Designing a nanobody against a nucleotidyltransferase domain-containing protein

This site asks a binder to cover nonpolar side chains on a helix while also satisfying the acidic side chains and exposed backbone of nearby strands and loops. Burying nonpolar surface is generally favorable, but a polar group that loses its water needs a new partner. The target is a nucleotidyltransferase domain-containing protein from the Terrabacteria group.

Target sequence: MDKRKNKRKIASRETIIRKLKEATASLEKEIKIDKVYLFGSYANGNPRDYSDVDVAVISPDFGKNFINETVFLMEFFHKTGLIVEPHVYTRDEYKEAIEGTFLYDEVIQKGITI

Starting nanobody: QVQLVESGGGLVQAGGSLRLACIASGRLSSILIMAWFRQAPGKEREFVAAIDWSSGKAYYGESVKGRFTISRDNAKNTVYLQMNRLKPEDTAVYFCAAFQIVRDSLGGRFLSRFWGQGTQVTVSS

Predicted complex (target, then binder):
């Protein structure tokens, strides 16, 4: 029995990235995707037992109804077995991101592109 | 900033019903979505239902569609989950979640999520 599979609630960053890449490939069959970022504690190496996986998805298909889009991503990422906190951004929000905003500082600058 | 308190869990026979409530308090401006998740022993949390806080439009996970109803009372800052025709597979801790838009000092938006403590639902066969 591989004891590493039994150690903790916190999945490794490598496992999370692999799962997110697979999920993103599937998601691209449903919407156009400009970028996907892993950010927050898993990207920066500080996850806690209760930490959600923070994922930002930038799409030109977003912006019509943020609630529908957020629920869509929640349902979609649930299938991966990860507890993902989805963050919906439009193409325009991404293009207009500036230093000092959450999207620029926490997602673009500190996140990991998937 | 947002505190969520669930209630209404308990033990019920298969085929029975329960109604969960989640009361939100604290800084409640800009709540977009209230939702229910559940976590069975040894499993990850799974999405159950969500409600658009302003319009009341409801969304459901496939396993509960047609059996569960989410509703809200904006005046009481409360979301409800009516659970009918319960199955043993519905046994879990049910968590309330709130999704809130937060603005940084430059007007950029981000989404923040808050969890309640959970309430146990046990469905006996």
């Amino acid at each position: 029995m591989d004891k590493r599979k039994n150690k903790r609630k916190i999945a490794s960053r490598e496992t999370i990235i692999r799962k997110l890449k697979e999920a993103t490939a599937s998601l691209e069959k449903e919407i156009k995707i400009d970028k996907v970022y892993l950010f927050g504690s898993y990207a920066n190496g500080n996850p806690r037992d209760y930490s959600d996986v923070d994922v930002a998805v930038i799409s030109p298909d977003f912006g019509k109804n943020f609630i529908n889009e957020t629920v869509f991503l929640m349902e979609f990422f649930h299938k991966t077995g990860l507890i993902v906190e989805p963050h919906v951004y439009t193409r325009d929000e991404y293009k207009e991101a500036i230093e000092g905003t959450f999207l620029y500082d926490e997602v673009i600058q500190k996140g990991i592109t998937i | 900033q947002v505190q969520l308190v669930e209630s209404g869990g308990g033990l019920v026979q298969a085929g029975g019903s329960l109604r969960l409530a989640c009361i939100a308090s604290g800084r409640l401006s800009s709540i977009l979505i209230m939702a229910w998740f559940r976590q069975a022993p040894g499993k990850e949390r799974e999405f159950v239902a969500a409600i658009d806080w302003s319009s009341g439009k409801a969304y459901y996970g496939e396993s509960v569609k047609g059996r569960f109803t989410i509703s809200r009372d904006n005046a009481k800052n409360t979301v409800y989950l009516q659970m009918n025709r319960l199955k043993p597979e519905d046994t879990a801790v049910y968590f309330c979640a709130a999704f809130q838009i937060v603005r940084d000092s430059l007007g950029g938006r981000f989404l923040s999520r808050f969890w309640g403590q959970g309430t146990q639902v046990t469905v006996s066969s």

All structures and binding outcomes here come from computation, and none has been measured. Numbering runs sequentially along each chain, not by an antibody scheme. Target residues are labelled as such, and all others belong to the nanobody.

At the start, CDR1 and CDR2 gather around target Ile67, while CDR3 reaches the strand bearing target Glu85 and the loop around target Thr101. Each variant is made from, and compared with, the best design so far. Its substitutions are carried forward only where stated.

1. Leu111Ser + Arg113Tyr ranks higher than the starting design. In CDR3, Arg113 gives up a salt bridge with target Asp52, while Tyr113 lies against target Met74, Glu85 and Pro86 and hydrogen bonds to that proline's backbone. Ser111 settles against target His87, which leucine only grazes. Tyrosine plausibly suits this mixed surface, although the two effects are not separated. Both substitutions are carried forward.

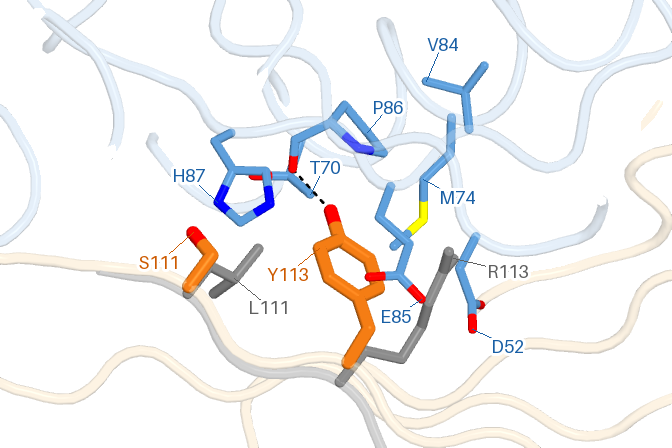
Arg113Tyr and Leu111Ser, with old side chains in gray, new ones in orange, and target residues including Met74, Glu85, Pro86 and His87 in blue. Only one of the repeated predictions is pictured each time, with dashes for its possible hydrogen bonds; the text goes by what most predictions agree on, which may be fewer bonds.

2. Tyr59His + Arg109Trp is predicted to be harmful. In CDR2, His59 still touches target Val71 but loses the packing and hydrogen bond to target Asn68. In CDR3, Trp109 trades the salt bridge with target Glu93 for a hydrogen bond and drops the bond to the backbone of target Val88. Either substitution could be responsible.

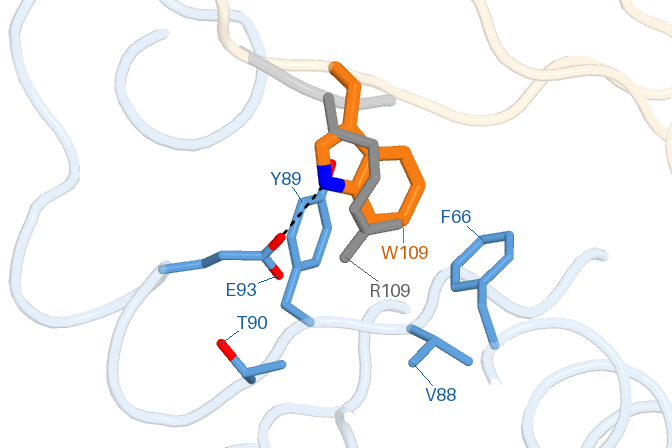
Arg109Trp beside target Phe66, Val88, Tyr89 and Glu93.

3. Leu32Arg + Ser111Asn + Tyr113Trp scores below the best design so far. Arg32 in CDR1 keeps contact with target Ile67, and Asn111 adds hydrogen bonds to target Pro86 and His87. Trp113 covers target Met74 and Glu85 but lacks tyrosine's bond to the target backbone, one possible cost among the three changes.

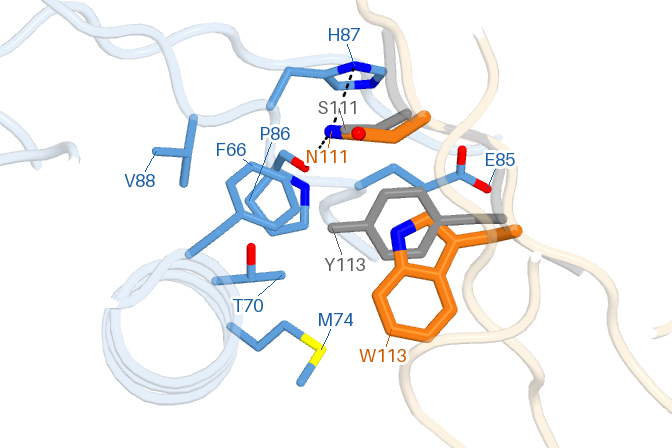
Tyr113Trp and Ser111Asn with target Met74, Glu85, Pro86 and His87.

4. Tyr59Gln + Tyr113Asn is predicted to destabilize the complex. Gln59 preserves the hydrogen bond to target Asn68 but no longer packs against it. Asn113 bonds to target Glu85 while losing target Met74 and Pro86. The amides probably cover too little of the surface that the rings occupy.

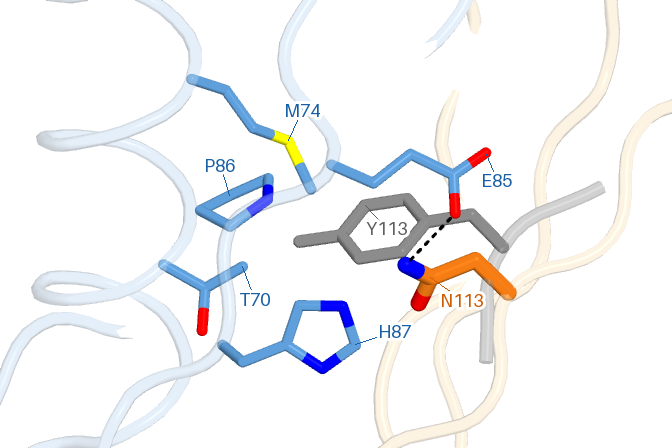
Tyr113Asn near target Met74, Glu85 and Pro86.

5. Leu32Ile + Asp52Thr + Leu106Ile ranks far lower. Ile32 and CDR2's Thr52 both still meet target Ile67, and CDR3's Ile106 adds target Ile98 to its contacts with target Gly100 and Thr101. The contacts do not explain so large a drop.

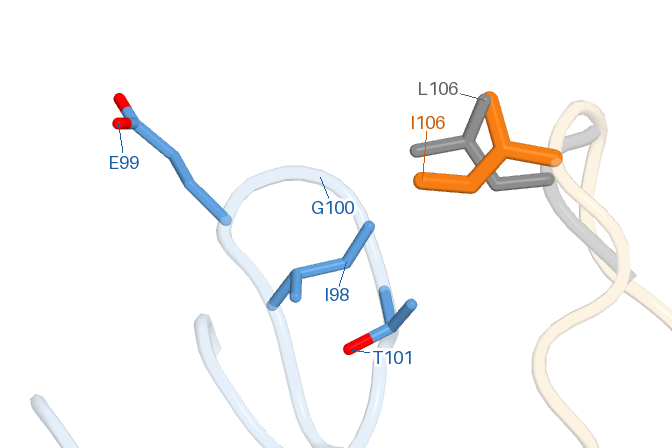
Leu106Ile beside target Ile98, Gly100 and Thr101.

6. Leu106Arg is predicted to be harmless, with no clear gain. Arginine forms a hydrogen bond to the backbone of target Glu99 and stays against target Gly100, but loses leucine's contact with target Thr101. The gain and loss may roughly cancel, and Leu106 stays.

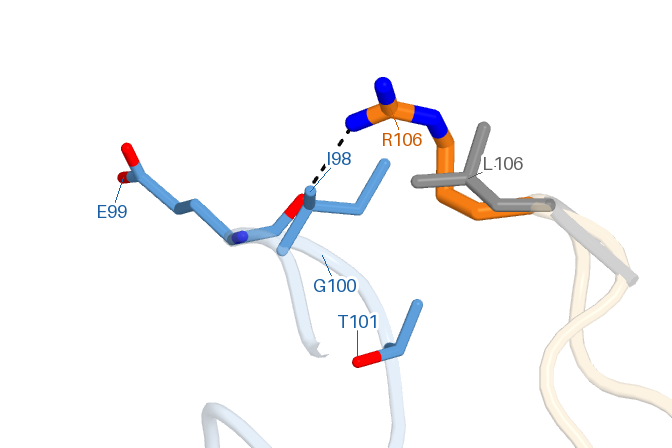
Leu106Arg with target Glu99, Gly100 and Thr101.

7. Ser105Arg + Leu106Arg + Ser112Lys is predicted to be helpful. Arg106 again bonds to the backbone of target Glu99, this time keeping target Thr101 too. CDR3 positions 105 and 112 have no lasting target contact before or after. Added positive charge may complement the site's acidic residues, but that is an inference, and Leu106Arg alone brings no gain. All three are carried forward.

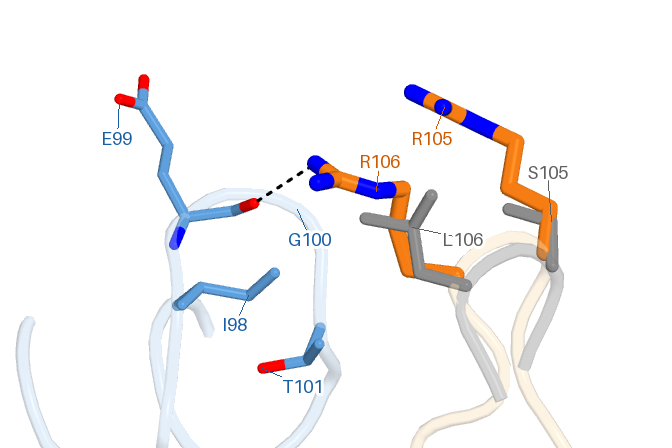
Leu106Arg and Ser105Arg, shown with target Ile98 through Thr101.

8. Tyr113Gln scores below the best design so far. Gln113 hydrogen bonds to target Asp52 and Glu85, but gives up the packing against target Met74 and Pro86 and the bond to that proline's backbone. This single substitution suggests that new polar contacts do not repay the loss of the ring and its hydroxyl.

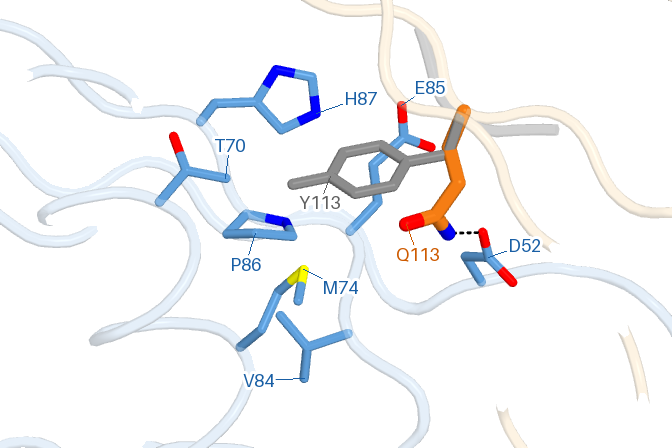
Tyr113Gln among target Asp52, Met74, Glu85 and Pro86.

9. Ile33His is predicted to destabilize the complex. Ile33 in CDR1 spans target Ile67, Thr70, Val71 and Met74, whereas histidine reaches only target Ile67 and Val71, and the nanobody shifts on the target. A flat, polar ring seems a poor match for this largely nonpolar helix face.

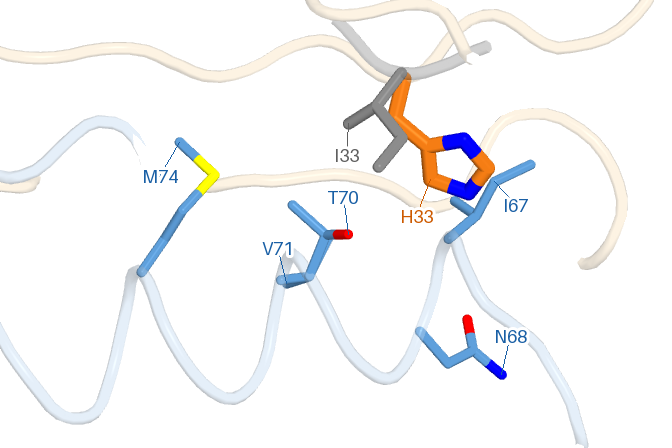
Ile33His with target Ile67, Thr70, Val71 and Met74.

10. Asp52Leu ranks lower. Either side chain rests against target Ile67, but with leucine, Leu32 and Phe99 lose target Phe66, and Tyr59 loses target Ile67. The bulkier side chain may disturb the surrounding packing, even though it is more hydrophobic.

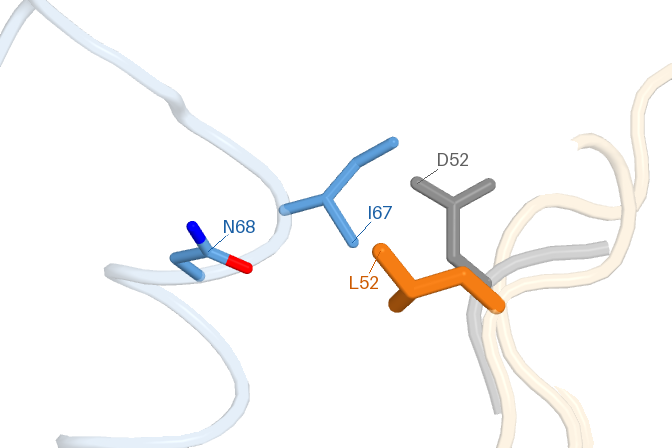
The nanobody's Asp52Leu beside target Ile67 and Asn68.

11. Ile101Tyr + Arg109Tyr scores about level with the best design so far. CDR3 position 101 touches target Phe66 either way. Tyr109 keeps only its backbone hydrogen bond to target Tyr89, shedding arginine's packing, salt bridge and bond to target Val88. Either those contacts matter less than they appear to, or Tyr101 compensates. Neither substitution is kept.

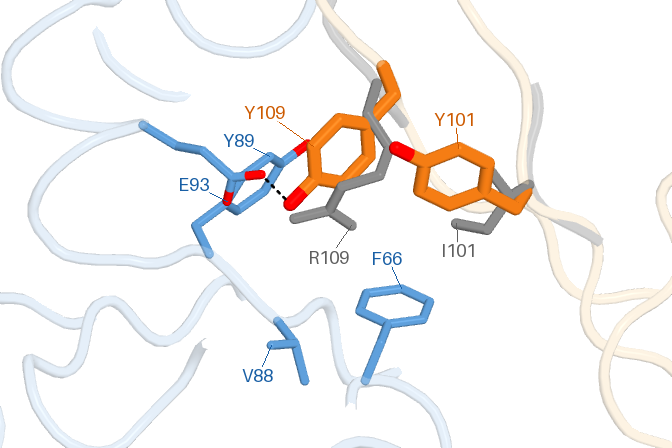
Arg109Tyr and Ile101Tyr near target Phe66, Val88, Tyr89 and Glu93.

12. Tyr59Asp + Ile101Met is predicted to be harmful. Met101 maintains contact with target Phe66. Asp59 merely brushes target Val71, where tyrosine covers target Ile67, Asn68 and Val71 and supplies a hydrogen bond. That loss is the likelier cause, though it is not isolated.

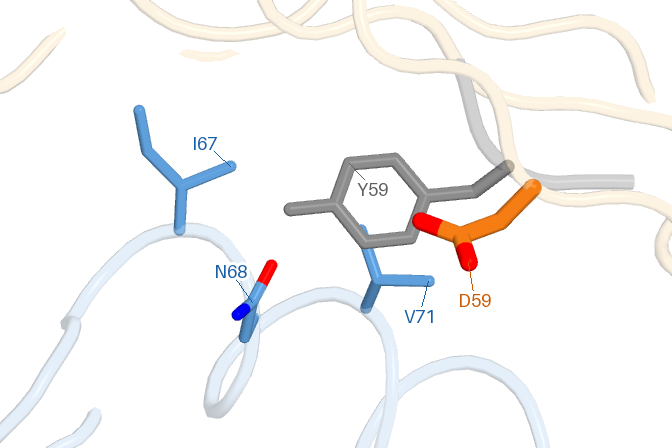
Tyr59Asp with target Ile67, Asn68 and Val71.

13. Ile33Ala + Ala50Ser + Arg109Tyr is predicted to destabilize the complex greatly. Ala33 loses nearly all of isoleucine's helix contacts, Ser50 in CDR2 leaves target Val71, and Tyr109 hardly reaches the target. The nanobody also moves. Since Arg109Tyr is tolerated in variant 11, thinner packing against the helix is a reasonable suspect.

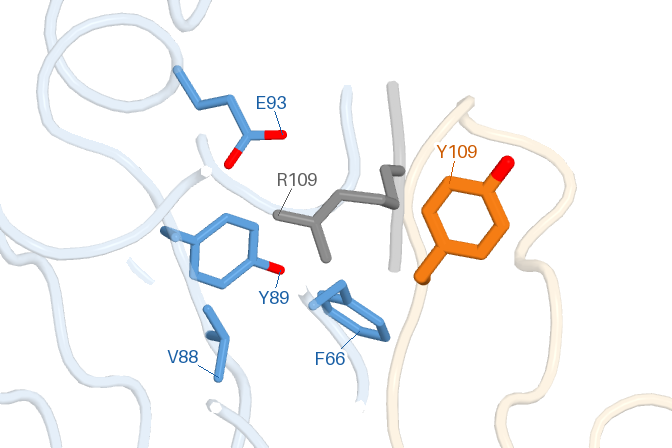
Arg109Tyr beside target Phe66, Val88, Tyr89 and Glu93.

14. Phe99Leu scores above the best design so far. In CDR3, phenylalanine contacts target Phe66, Thr70 and Met74, while leucine keeps only the first, and Ile33 also loses target Val71. The contacts do not explain the gain, although a smaller side chain might relieve crowding. Leu99 is carried forward.

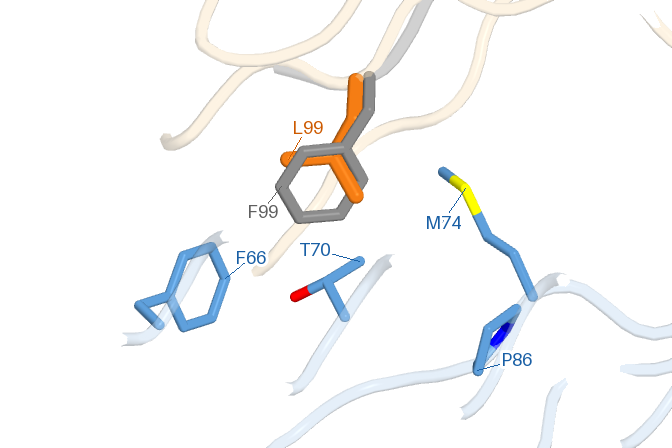
Phe99Leu among target Phe66, Thr70, Met74 and Pro86.

15. Asp104Leu + Ser111Pro ranks much lower. In CDR3, Leu104 touches target Phe102 but cannot reproduce aspartate's hydrogen bond to its backbone. Pro111 rests against target His87, while Arg109 loses its backbone bond to target Tyr89. Both the missing polar anchor and proline's constraint on the loop could contribute.

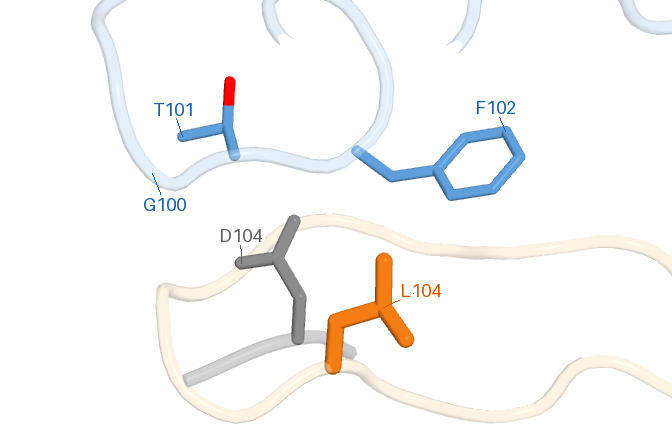
Asp104Leu with target Gly100, Thr101 and Phe102.

16. Tyr113Ser is predicted to be very harmful. Serine hydrogen bonds to target Asp52 and Glu85 but loses target Met74 and Pro86, and the framework's Trp115 loses its bond to target Glu85. As with glutamine, polar contacts apparently cannot replace tyrosine's fit, and the smaller residue may leave more space unfilled.

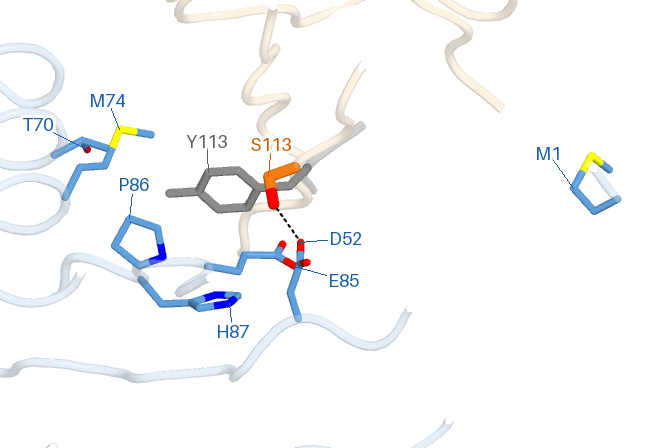
Tyr113Ser near target Asp52, Met74, Glu85 and Pro86.

17. Arg106Leu, a reversion, ranks about the same. Leucine exchanges the bond to the backbone of target Glu99 for packing against target Ile98. This agrees with variant 6 and suggests that the gain in variant 7 owes more to position 105, position 112 or both. Arg106 stays.

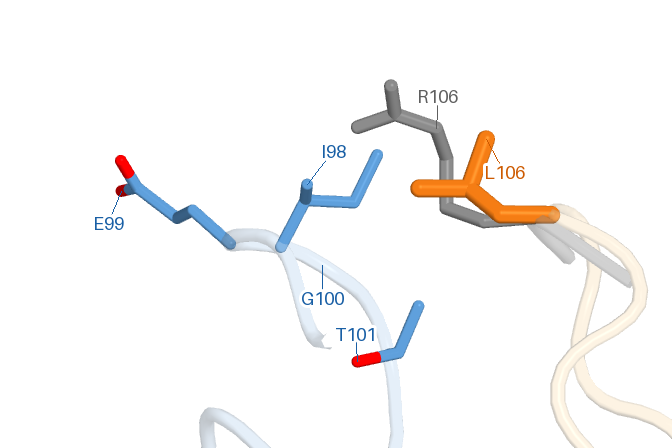
Arg106Leu beside target Ile98, Glu99, Gly100 and Thr101.

18. Arg109Asp + Ser111Tyr scores below the best design so far. Tyr111 gains packing against target Phe66, His87 and Tyr89, but Ile101 loses target Phe66. Asp109 forfeits arginine's bonds and only skims target Tyr89. Repulsion from target Glu93 or crowding by the new ring could be at work.

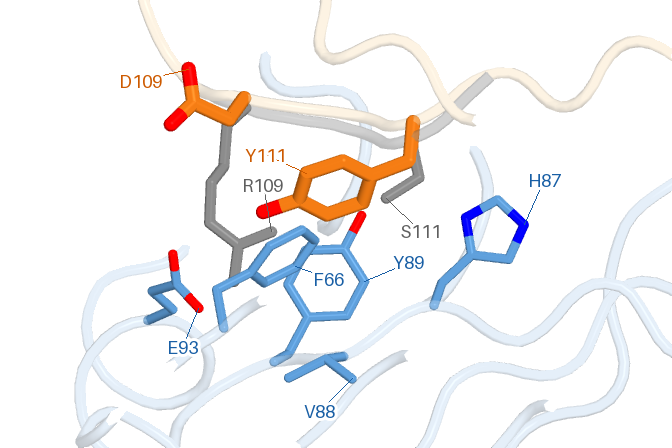
Arg109Asp and Ser111Tyr with target Phe66, His87, Tyr89 and Glu93.

19. Ile33Phe + Ala50Phe + Tyr113Leu ranks lower. Both phenylalanines contact target Ile67 and Val71, but Tyr59 loses target Ile67 and Asn68, perhaps because the rings displace it. Leu113 retains target Met74 and Glu85, yet has no hydroxyl to bond to the backbone of target Pro86. These costs cannot be separated.

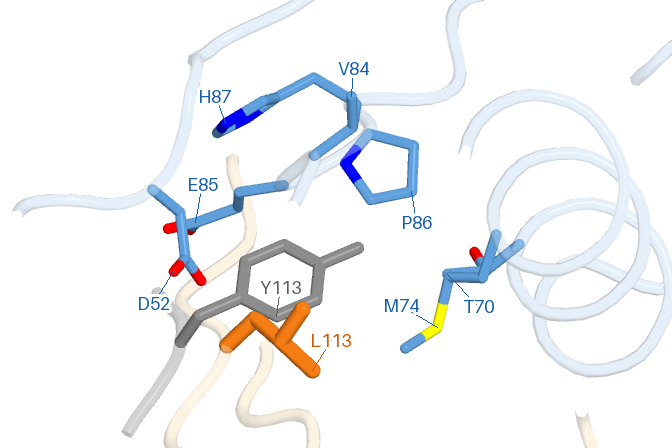
Tyr113Leu among target Met74, Glu85 and Pro86.

The best design overall is variant 14, which carries Phe99Leu + Ser105Arg + Leu106Arg + Leu111Ser + Ser112Lys + Arg113Tyr. It ranks far higher than the start, and its interface is predicted with confidence.

Final nanobody: QVQLVESGGGLVQAGGSLRLACIASGRLSSILIMAWFRQAPGKEREFVAAIDWSSGKAYYGESVKGRFTISRDNAKNTVYLQMNRLKPEDTAVYFCAALQIVRDRRGGRFSKYFWGQGTQVTVSS

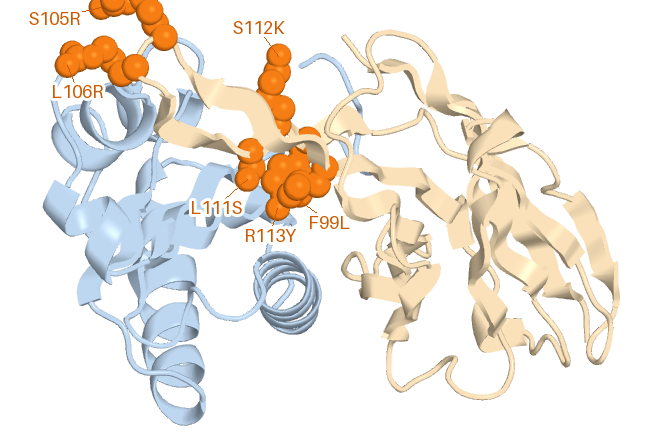
The whole final complex, with the target in pale blue, the nanobody in pale orange, and side chains that differ from the start as orange spheres.

The predictions favor a binder that pairs fitted nonpolar packing with hydrogen bonds to the target backbone. The clearest case is Tyr113, the only residue tried there that both covers target Met74 and bonds to target Pro86. Along the target helix, they favor aliphatic Ile33, aspartate over leucine at 52, and leucine over phenylalanine at 99. Aromatic Tyr59, small Ala50 and Ser111, and hydrogen-bonding Asp104 also appear useful, though that evidence comes from combined substitutions.

Position 106 accepts leucine or arginine. Arg109 suits target Glu93, although tyrosine is tolerated there alongside Tyr101, and positive charge at 105 or 112 may help without direct contact. The predictions argue against smaller polar residues at 113, a polar or very small residue at 33, and added bulk that costs neighboring residues their contacts with the helix.